# A minibinder on an exposed strand of a Nudix hydrolase

A methionine flanked by two tryptophans marked the site on the target, a Nudix hydrolase domain-containing protein from Rhodosorus marinus. A 74-residue minibinder paired its first strand with the strand carrying them. All structures and binding effects described here were inferred by computation, and none was observed experimentally.

Target sequence: MVDDAQMIRVGLGVFIERGSKFLIGKRIGSHGSGTWGLPGGYLEFGESFEECARREAREETGLELGSQVSVVTAVNNIFEEEMKHTVTIFVRGTSAEGTPKVMEPSKCENWMWVDWDQELPSPLFLPLEQLAMKGDGLGFLAKKP

Starting binder, the initial lead: MEDEDDILEMAFRVEGEDPEELKEEAEKRKDEIKEMVKKRDKKYPDVELEDMEVSKYEGKYYAQLEFKLSKKKR

Here is the predicted structure of the unmutated complex.
Amino acid sequence: MVDDAQMIRVGLGVFIERGSKFLIGKRIGSHGSGTWGLPGGYLEFGESFEECARREAREETGLELGSQVSVVTAVNNIFEEEMKHTVTIFVRGTSAEGTPKVMEPSKCENWMWVDWDQELPSPLFLPLEQLAMKGDGLGFLAKKP
Amino acid sequence: MEDEDDILEMAFRVEGEDPEELKEEAEKRKDEIKEMVKKRDKKYPDVELEDMEVSKYEGKYYAQLEFKLSKKKR
Repeated sequence: MVDDAQMIRVGLGVFIERGSKFLIGKRIGSHGSGTWGLPGGYLEFGESFEECARREAREETGLELGSQVSVVTAVNNIFEEEMKHTVTIFVRGTSAEGTPKVMEPSKCENWMWVDWDQELPSPLFLPLEQLAMKGDGLGFLAKKP
Repeated sequence: MEDEDDILEMAFRVEGEDPEELKEEAEKRKDEIKEMVKKRDKKYPDVELEDMEVSKYEGKYYAQLEFKLSKKKR
């Protein structure tokens, strides 16, 4: 049992986009340490998805998202070995300027821009890996006219 | 919306025990990080360290290494 209440948690994964690329970083010191994931975190009480995405982007990377933040999909993550259950809401938004920074160096090693058609770093944080498996890669998110 | 991606900016952090040793360690590791980044993204052959700043976070010392990647060598 991971929780007395057996809670299902809601988290966000934020595709911070710039041009043809999105931001990815290596997680450390937390759940999924050593895997590559998106900026993100748990949805807080009273937050909209857009508010959560902007907060997490700022808190973890220092980047500001533009005016349009949209929900892409949700992935239902059941971690049987860890006895955890999370729903990850994937969202996307554009950040036109500014240098990404490792704002929480105890939780993140780096931030790198990667192309949608580029081989992704490995291993991926499970929610992102599950999204990629469902979509046969991440290409379905690429090249928004 | 971004119209050009000729330049990319990336960040890495290095952990250390005290500020002076941390700066020395970060200088030693910058070429290692440059090589890793170059292998990862061959579209951007010009990789330069643009900034290094030491700070304290939750009782530990970190160096923030900011790299600038360019499609054109120079």

Swapped residues belong to the binder, and their contact partners to the target.

## The central strand and its flanks

M10S+R40Y replaced a methionine resting on target M112 and W113 and a helix arginine touching Q118, E119 and P121. Next to the current lead, the mutant was predicted to bind about equally well. S10 kept only M112, while Y40 lay against M112, L120 and P121. Elsewhere, binder E66 lost its salt bridge to K101. Neither swap was kept.

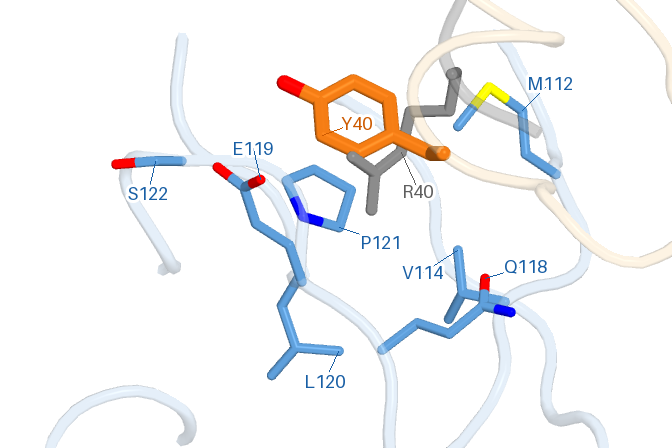
R40Y (old side chain gray, new orange) beside target M112, L120 and P121 (blue). Each close-up shows one of several predicted models, with close polar atoms joined by dashes; only those that persist from model to model count as bonds in the text.

Y44F+E66K changed a loop tyrosine against target K21 and the glutamate paired with K101. The result was a large predicted affinity loss. F44 still met K21, while K66 lay against T99. Since the previous mutant had shed the same salt bridge without net cost, placing a positive charge near K101 may have mattered more.

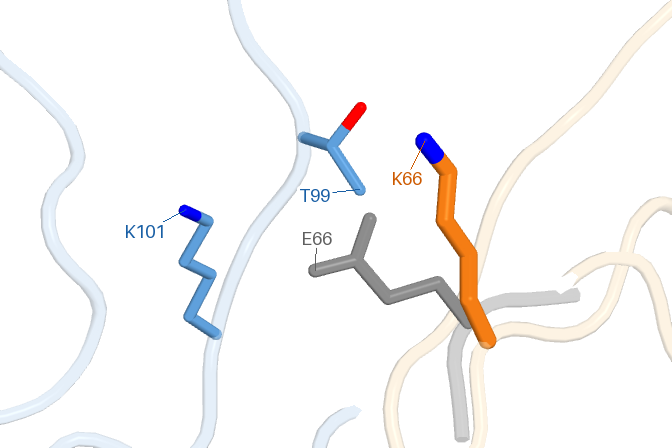
E66K with target T99 and K101.

## The target loop around P105

Y62Q+Q64R altered two third-strand residues, the first touching target P105, the second K101 and V102. Carrying both, the binder was predicted to be severely impaired relative to the current lead. It could not be placed reliably, so no contacts explained the loss.

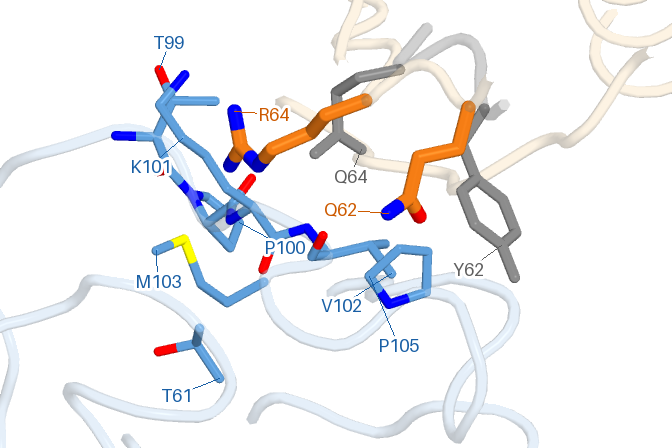
Y62Q+Q64R laid onto the earlier design's pose, near target K101, V102 and P105.

In A11L+F12H+Y44E+Y62L, A11 had paired with the backbone of target W111, F12 had covered N110 and M112, and the tyrosines had met K21 and P105. This mutant was expected to bind far worse than the current lead. Its position was uncertain. Losing three large aromatic side chains or crowding the paired strand could have been responsible.

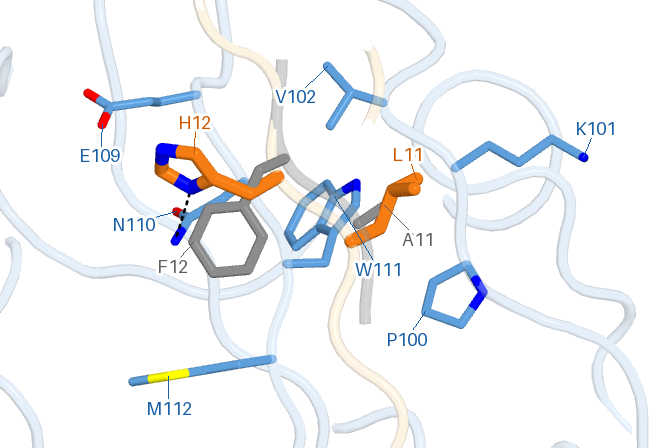
A11L+F12H with target N110, W111 and M112.

R13A+Q64Y replaced a first-strand arginine spanning target V102, P105 and E109, and the glutamine against K101 and V102. The pair gave a predicted affinity gain and became the current lead. A13 retained V102 and the backbone hydrogen bond to E109, while Y64 settled on P105. Aromatic rings suit proline, and the shorter alanine may have made room, though neither swap was tested alone.

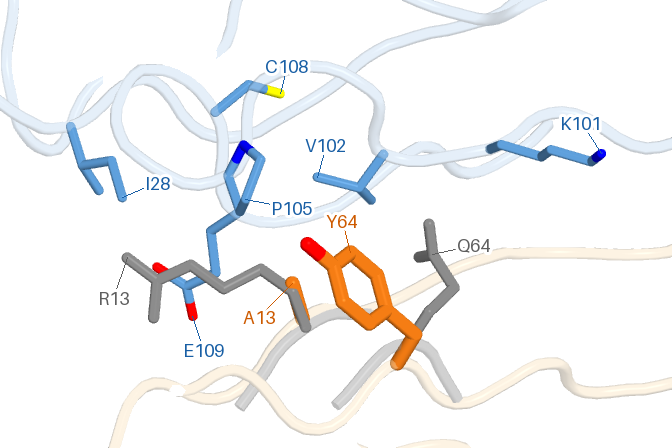
R13A+Q64Y with target V102, P105 and E109.

## The binder helix and adjoining loop

E9Y+R40Y changed a first-strand glutamate hydrogen-bonded to target T99 and the arginine at E119 and P121. With these swaps, the binder improved on the current lead in modelled binding, and both were kept. Y9 rested on T99 and preserved a backbone hydrogen bond to W113. Y40 covered M112, E119, L120 and P121, and binder M36 reached target W36. Broader nonpolar contact probably helped, although R40Y had brought no net gain alongside M10S.

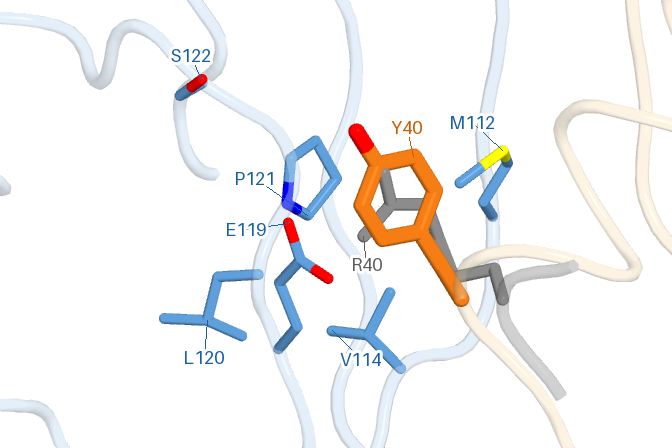
R40Y with target M112, E119, L120 and P121.

M36L+V37I+K43D+Y44F altered two helix residues, one on target W36 and one grazing M112, plus a loop lysine bonded to S20 and D115 and the tyrosine on K21. The mutant was predicted to bind better than the current lead and replaced it. L36 touched both W36 and M112, and D43 formed a salt bridge with K21 despite nearby D115. I37 and F44 kept their predecessors' contacts. The added packing and new charge pairing were plausible contributors.

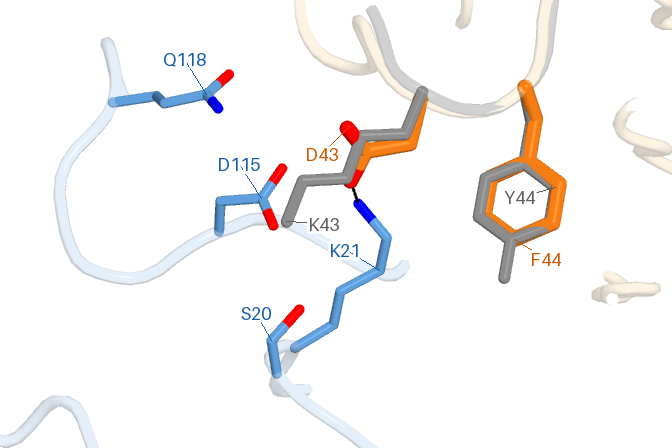
K43D+Y44F with target S20, K21 and D115.

## The first binder strand and outlying positions

M10S+E66T shortened the methionine on target M112 and W113 and a glutamate that by now only brushed T99. Predicted affinity was roughly level with the current lead, which stayed. S10 lost W113 and T66 remained marginal, suggesting that neither original side chain was essential here.

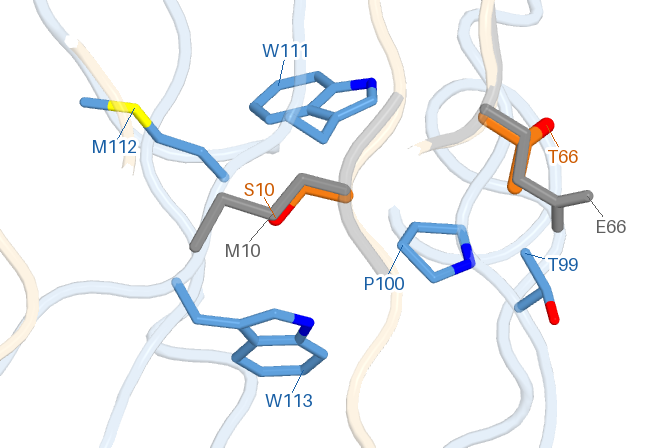
M10S+E66T with target T99, M112 and W113.

M10S+R74N combined that methionine swap with one at the binder's terminus, which had no lasting target contact. Carrying both, the binder was essentially unchanged in computed binding. S10 again held only M112, and N74 stayed free, apparently too peripheral to matter.

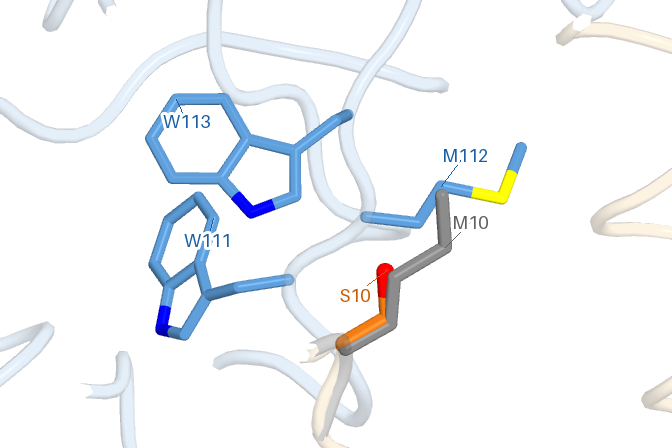
M10S with target W111, M112 and W113.

In L8M+A11R+F44Y+E58R, L8 had touched target K21 and W113, A11 had met K101 and W111, F44 had leaned on K21, and E58 had hydrogen-bonded to S106. Next to the current lead, predicted binding was far worse. No dependable arrangement emerged. A bulky, positive R11 beside target K101 was one possible cause.

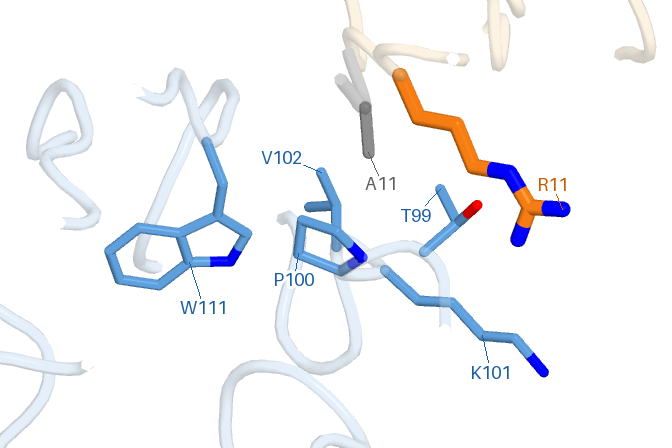
A11R with target K101, V102 and W111.

M10S+E21D changed the methionine on target M112 and W113 and a helix glutamate outside the interface. It yielded approximate parity in predicted affinity. S10 kept M112 and D21 found no partner. Binder K42 gained contacts with D115 and D117, to no evident benefit.

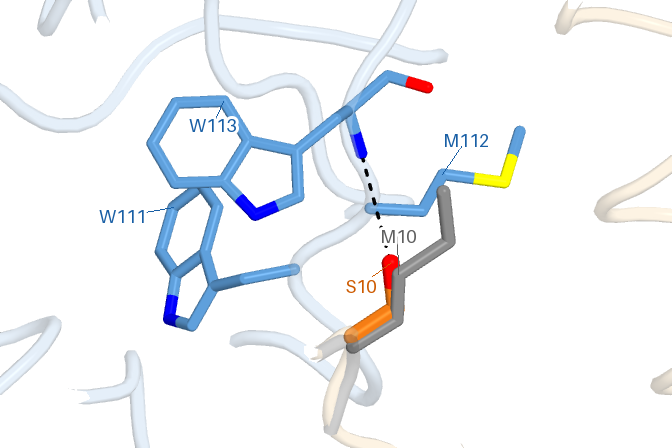
M10S beside the target strand from W111 to W113.

M10S+L69E joined the same swap to one at a third-strand leucine lacking stable target contact. So modified, the binder was predicted to be heavily impaired against the current lead. E69 did not engage the target, but binder L8 lost K21 and W113, and A11 lost K101. Because M10S had repeatedly been tolerated, L69E was the likelier cause, perhaps by unsettling the binder's own fold.

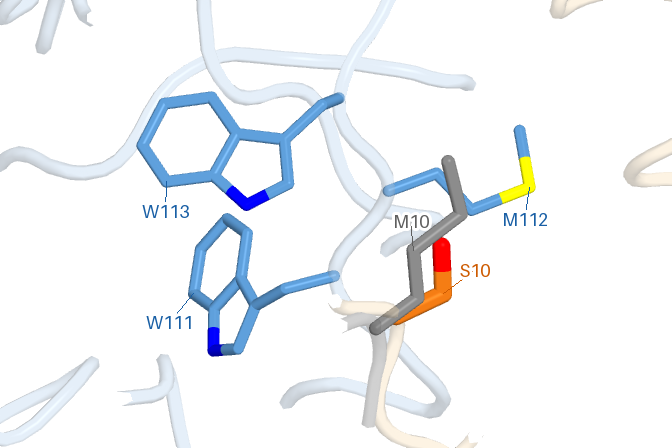
M10S near target W111, M112 and W113.

## The surface around target M112 and K21

Y9A+E17F+Y40A+D43K removed the tyrosines on target T99 and the M112/P121 patch, changed a noncontacting loop residue, and reversed a charge paired with K21. The mutant was modelled to bind far worse than the current lead. A9 kept T99 but lost the W113 hydrogen bond, A40 only skimmed the surface, and F17 and K43 had no regular partners. Lost aromatic coverage probably contributed.

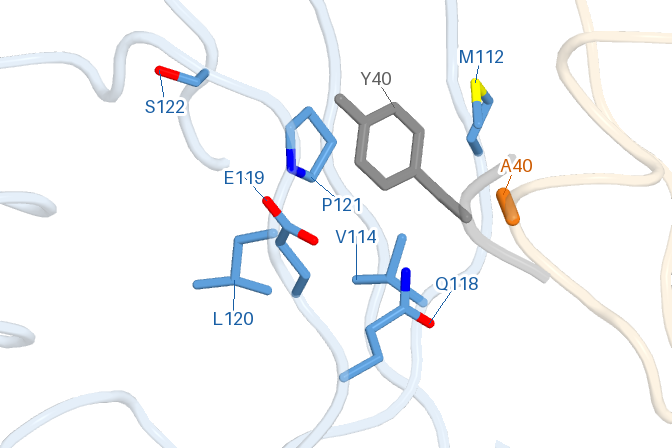
Y40A with target M112, Q118, L120 and P121.

M10D+L36M+D41N+D43K altered two residues on target M112 and both aspartates bridged to K21. Predicted affinity stayed near that of the current lead, which was retained. D10 and N41 hydrogen-bonded to the W113 backbone, N41 also bonded to K21, M36 preserved the leucine's contacts, and K43 hardly engaged. New hydrogen bonds and less repulsion from target D115 may have offset the lost salt bridges.

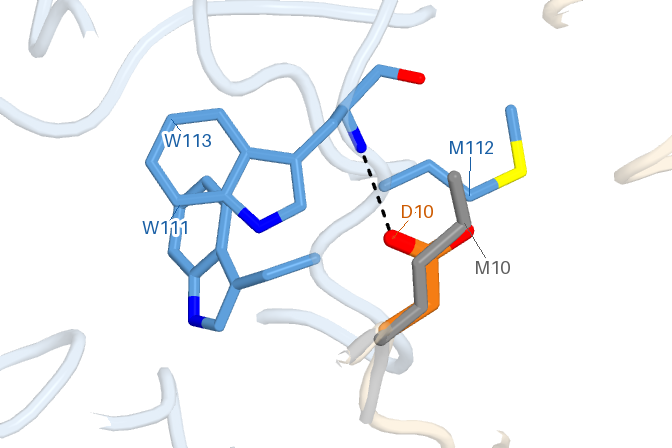
M10D with target W111, M112 and W113.

In A11E+F12M+Y40K+E66A, the alanine had paired with target W111, both rings had touched M112, and the glutamate had grazed T99. Carrying these swaps, the binder fell far below the current lead in expected binding. E11 lost the W111 backbone pairing, binder M12 retained only N110, and K40 came near the like-charged K21. Disrupted strand pairing and reduced cover over M112 were likely explanations.

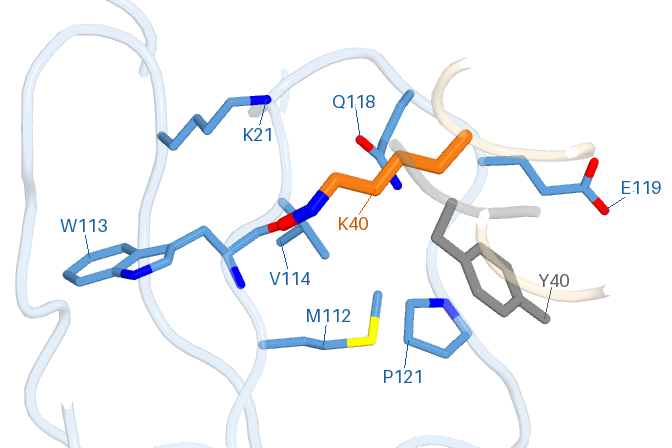
Y40K with target K21, M112, W113 and Q118.

L8F+F12Y+D41G+Y57K changed the leucine on target K21 and W113, the ring on N110 and M112, an aspartate bridged to K21, and a second-strand tyrosine on E104 and P105. Against the current lead, the mutant was predicted to bind much worse. F8 kept its partners, Y12 left M112 for E109 and N110, G41 disengaged, and K57 met M103 and P105. Binder Y40 also lost M112, again suggesting a cost to uncovering it.

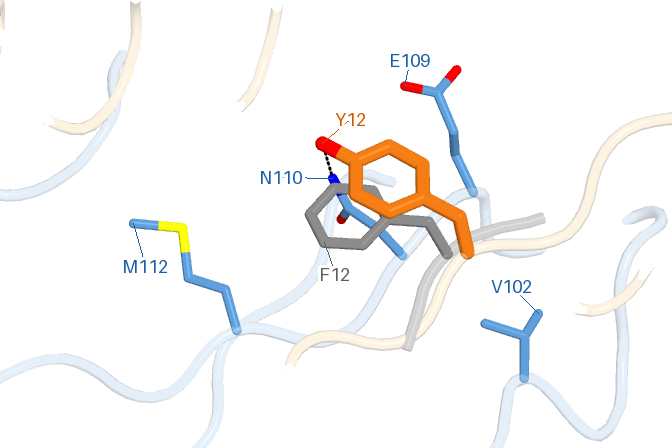
F12Y with target E109, N110 and M112.

## The binder's amino-terminal segment and outer helix

M10S+K38R altered the methionine on target M112 and W113 and a helix lysine off the interface. The computed affinity was about even with the current lead. S10 retained M112 and R38 had no persistent partner, consistent with two tolerant positions.

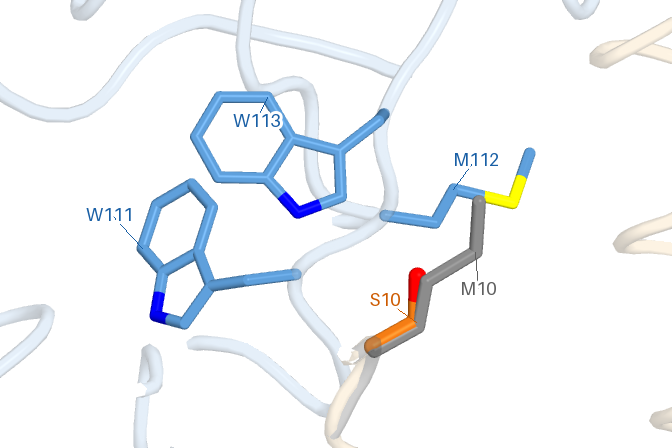
M10S alongside target W111, M112 and W113.

D5E+E32D exchanged acidic residues in the opening loop and the helix, neither steadily touching the target. With both, predicted binding was much like that of the current lead. The swaps preserved charge and added no contacts, which probably explained the result.

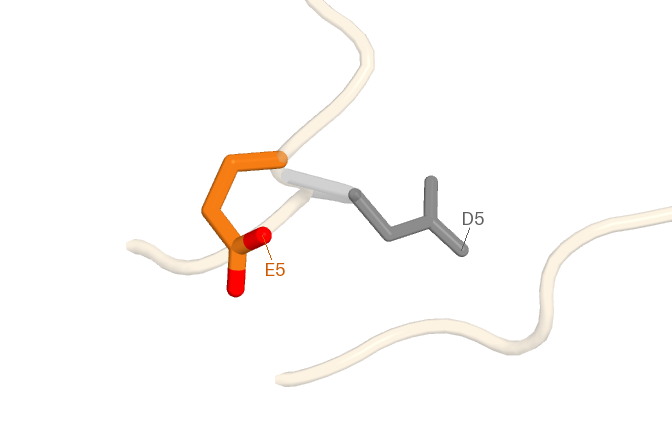
D5E, with no target residue near enough to draw.

L8G+M10I replaced two first-strand residues on target W113, which also touched K21 and M112, respectively. Next to the current lead, the mutant was predicted to bind far worse. G8 disengaged, I10 held only M112, and binder Y9 lost its backbone hydrogen bond to W113. Flexible glycine may have loosened this end of the strand, although an effect of isoleucine could not be excluded.

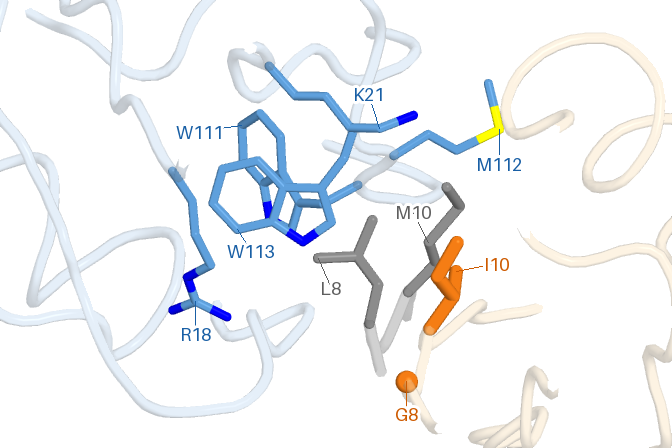
L8G+M10I with target K21, M112 and W113.

## The whole interface

The best design carried E9Y+R13A+M36L+V37I+R40Y+K43D+Y44F+Q64Y. It was predicted to bind far better than the starting binder, through a confidently modelled interface.

Final sequence: MEDEDDILYMAFAVEGEDPEELKEEAEKRKDEIKELIKKYDKDFPDVELEDMEVSKYEGKYYAYLEFKLSKKKR

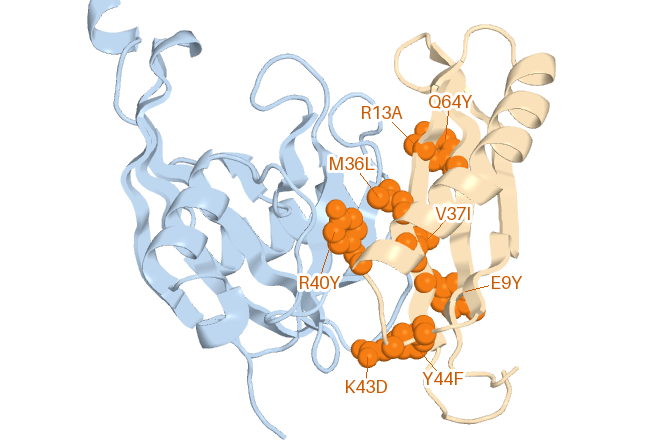
The final complex, with the target pale blue, the binder pale orange and side chains differing from the start as orange spheres.

The predictions favored a binder strand hydrogen-bonded to target E109, W111 and W113, with leucine at position 8, tyrosine at 9 and small residues at 11 and 13. They also favored hydrophobic cover over target M112 from F12, L36 and Y40, and tyrosines at 57, 62 and 64 around target P105. Near target K21, the preferred loop combined F44 with acidic or hydrogen-bonding partners, while binder position 10 accepted small polar residues. These preferences came from combined swaps, so individual contributions remained uncertain.

The predictions argued against glycine at binder position 8, large side chains at 11, stripping the rings from target M112 or P105, adding positive charge beside target K101, and putting an acid in place of binder L69, even though it lay outside the interface.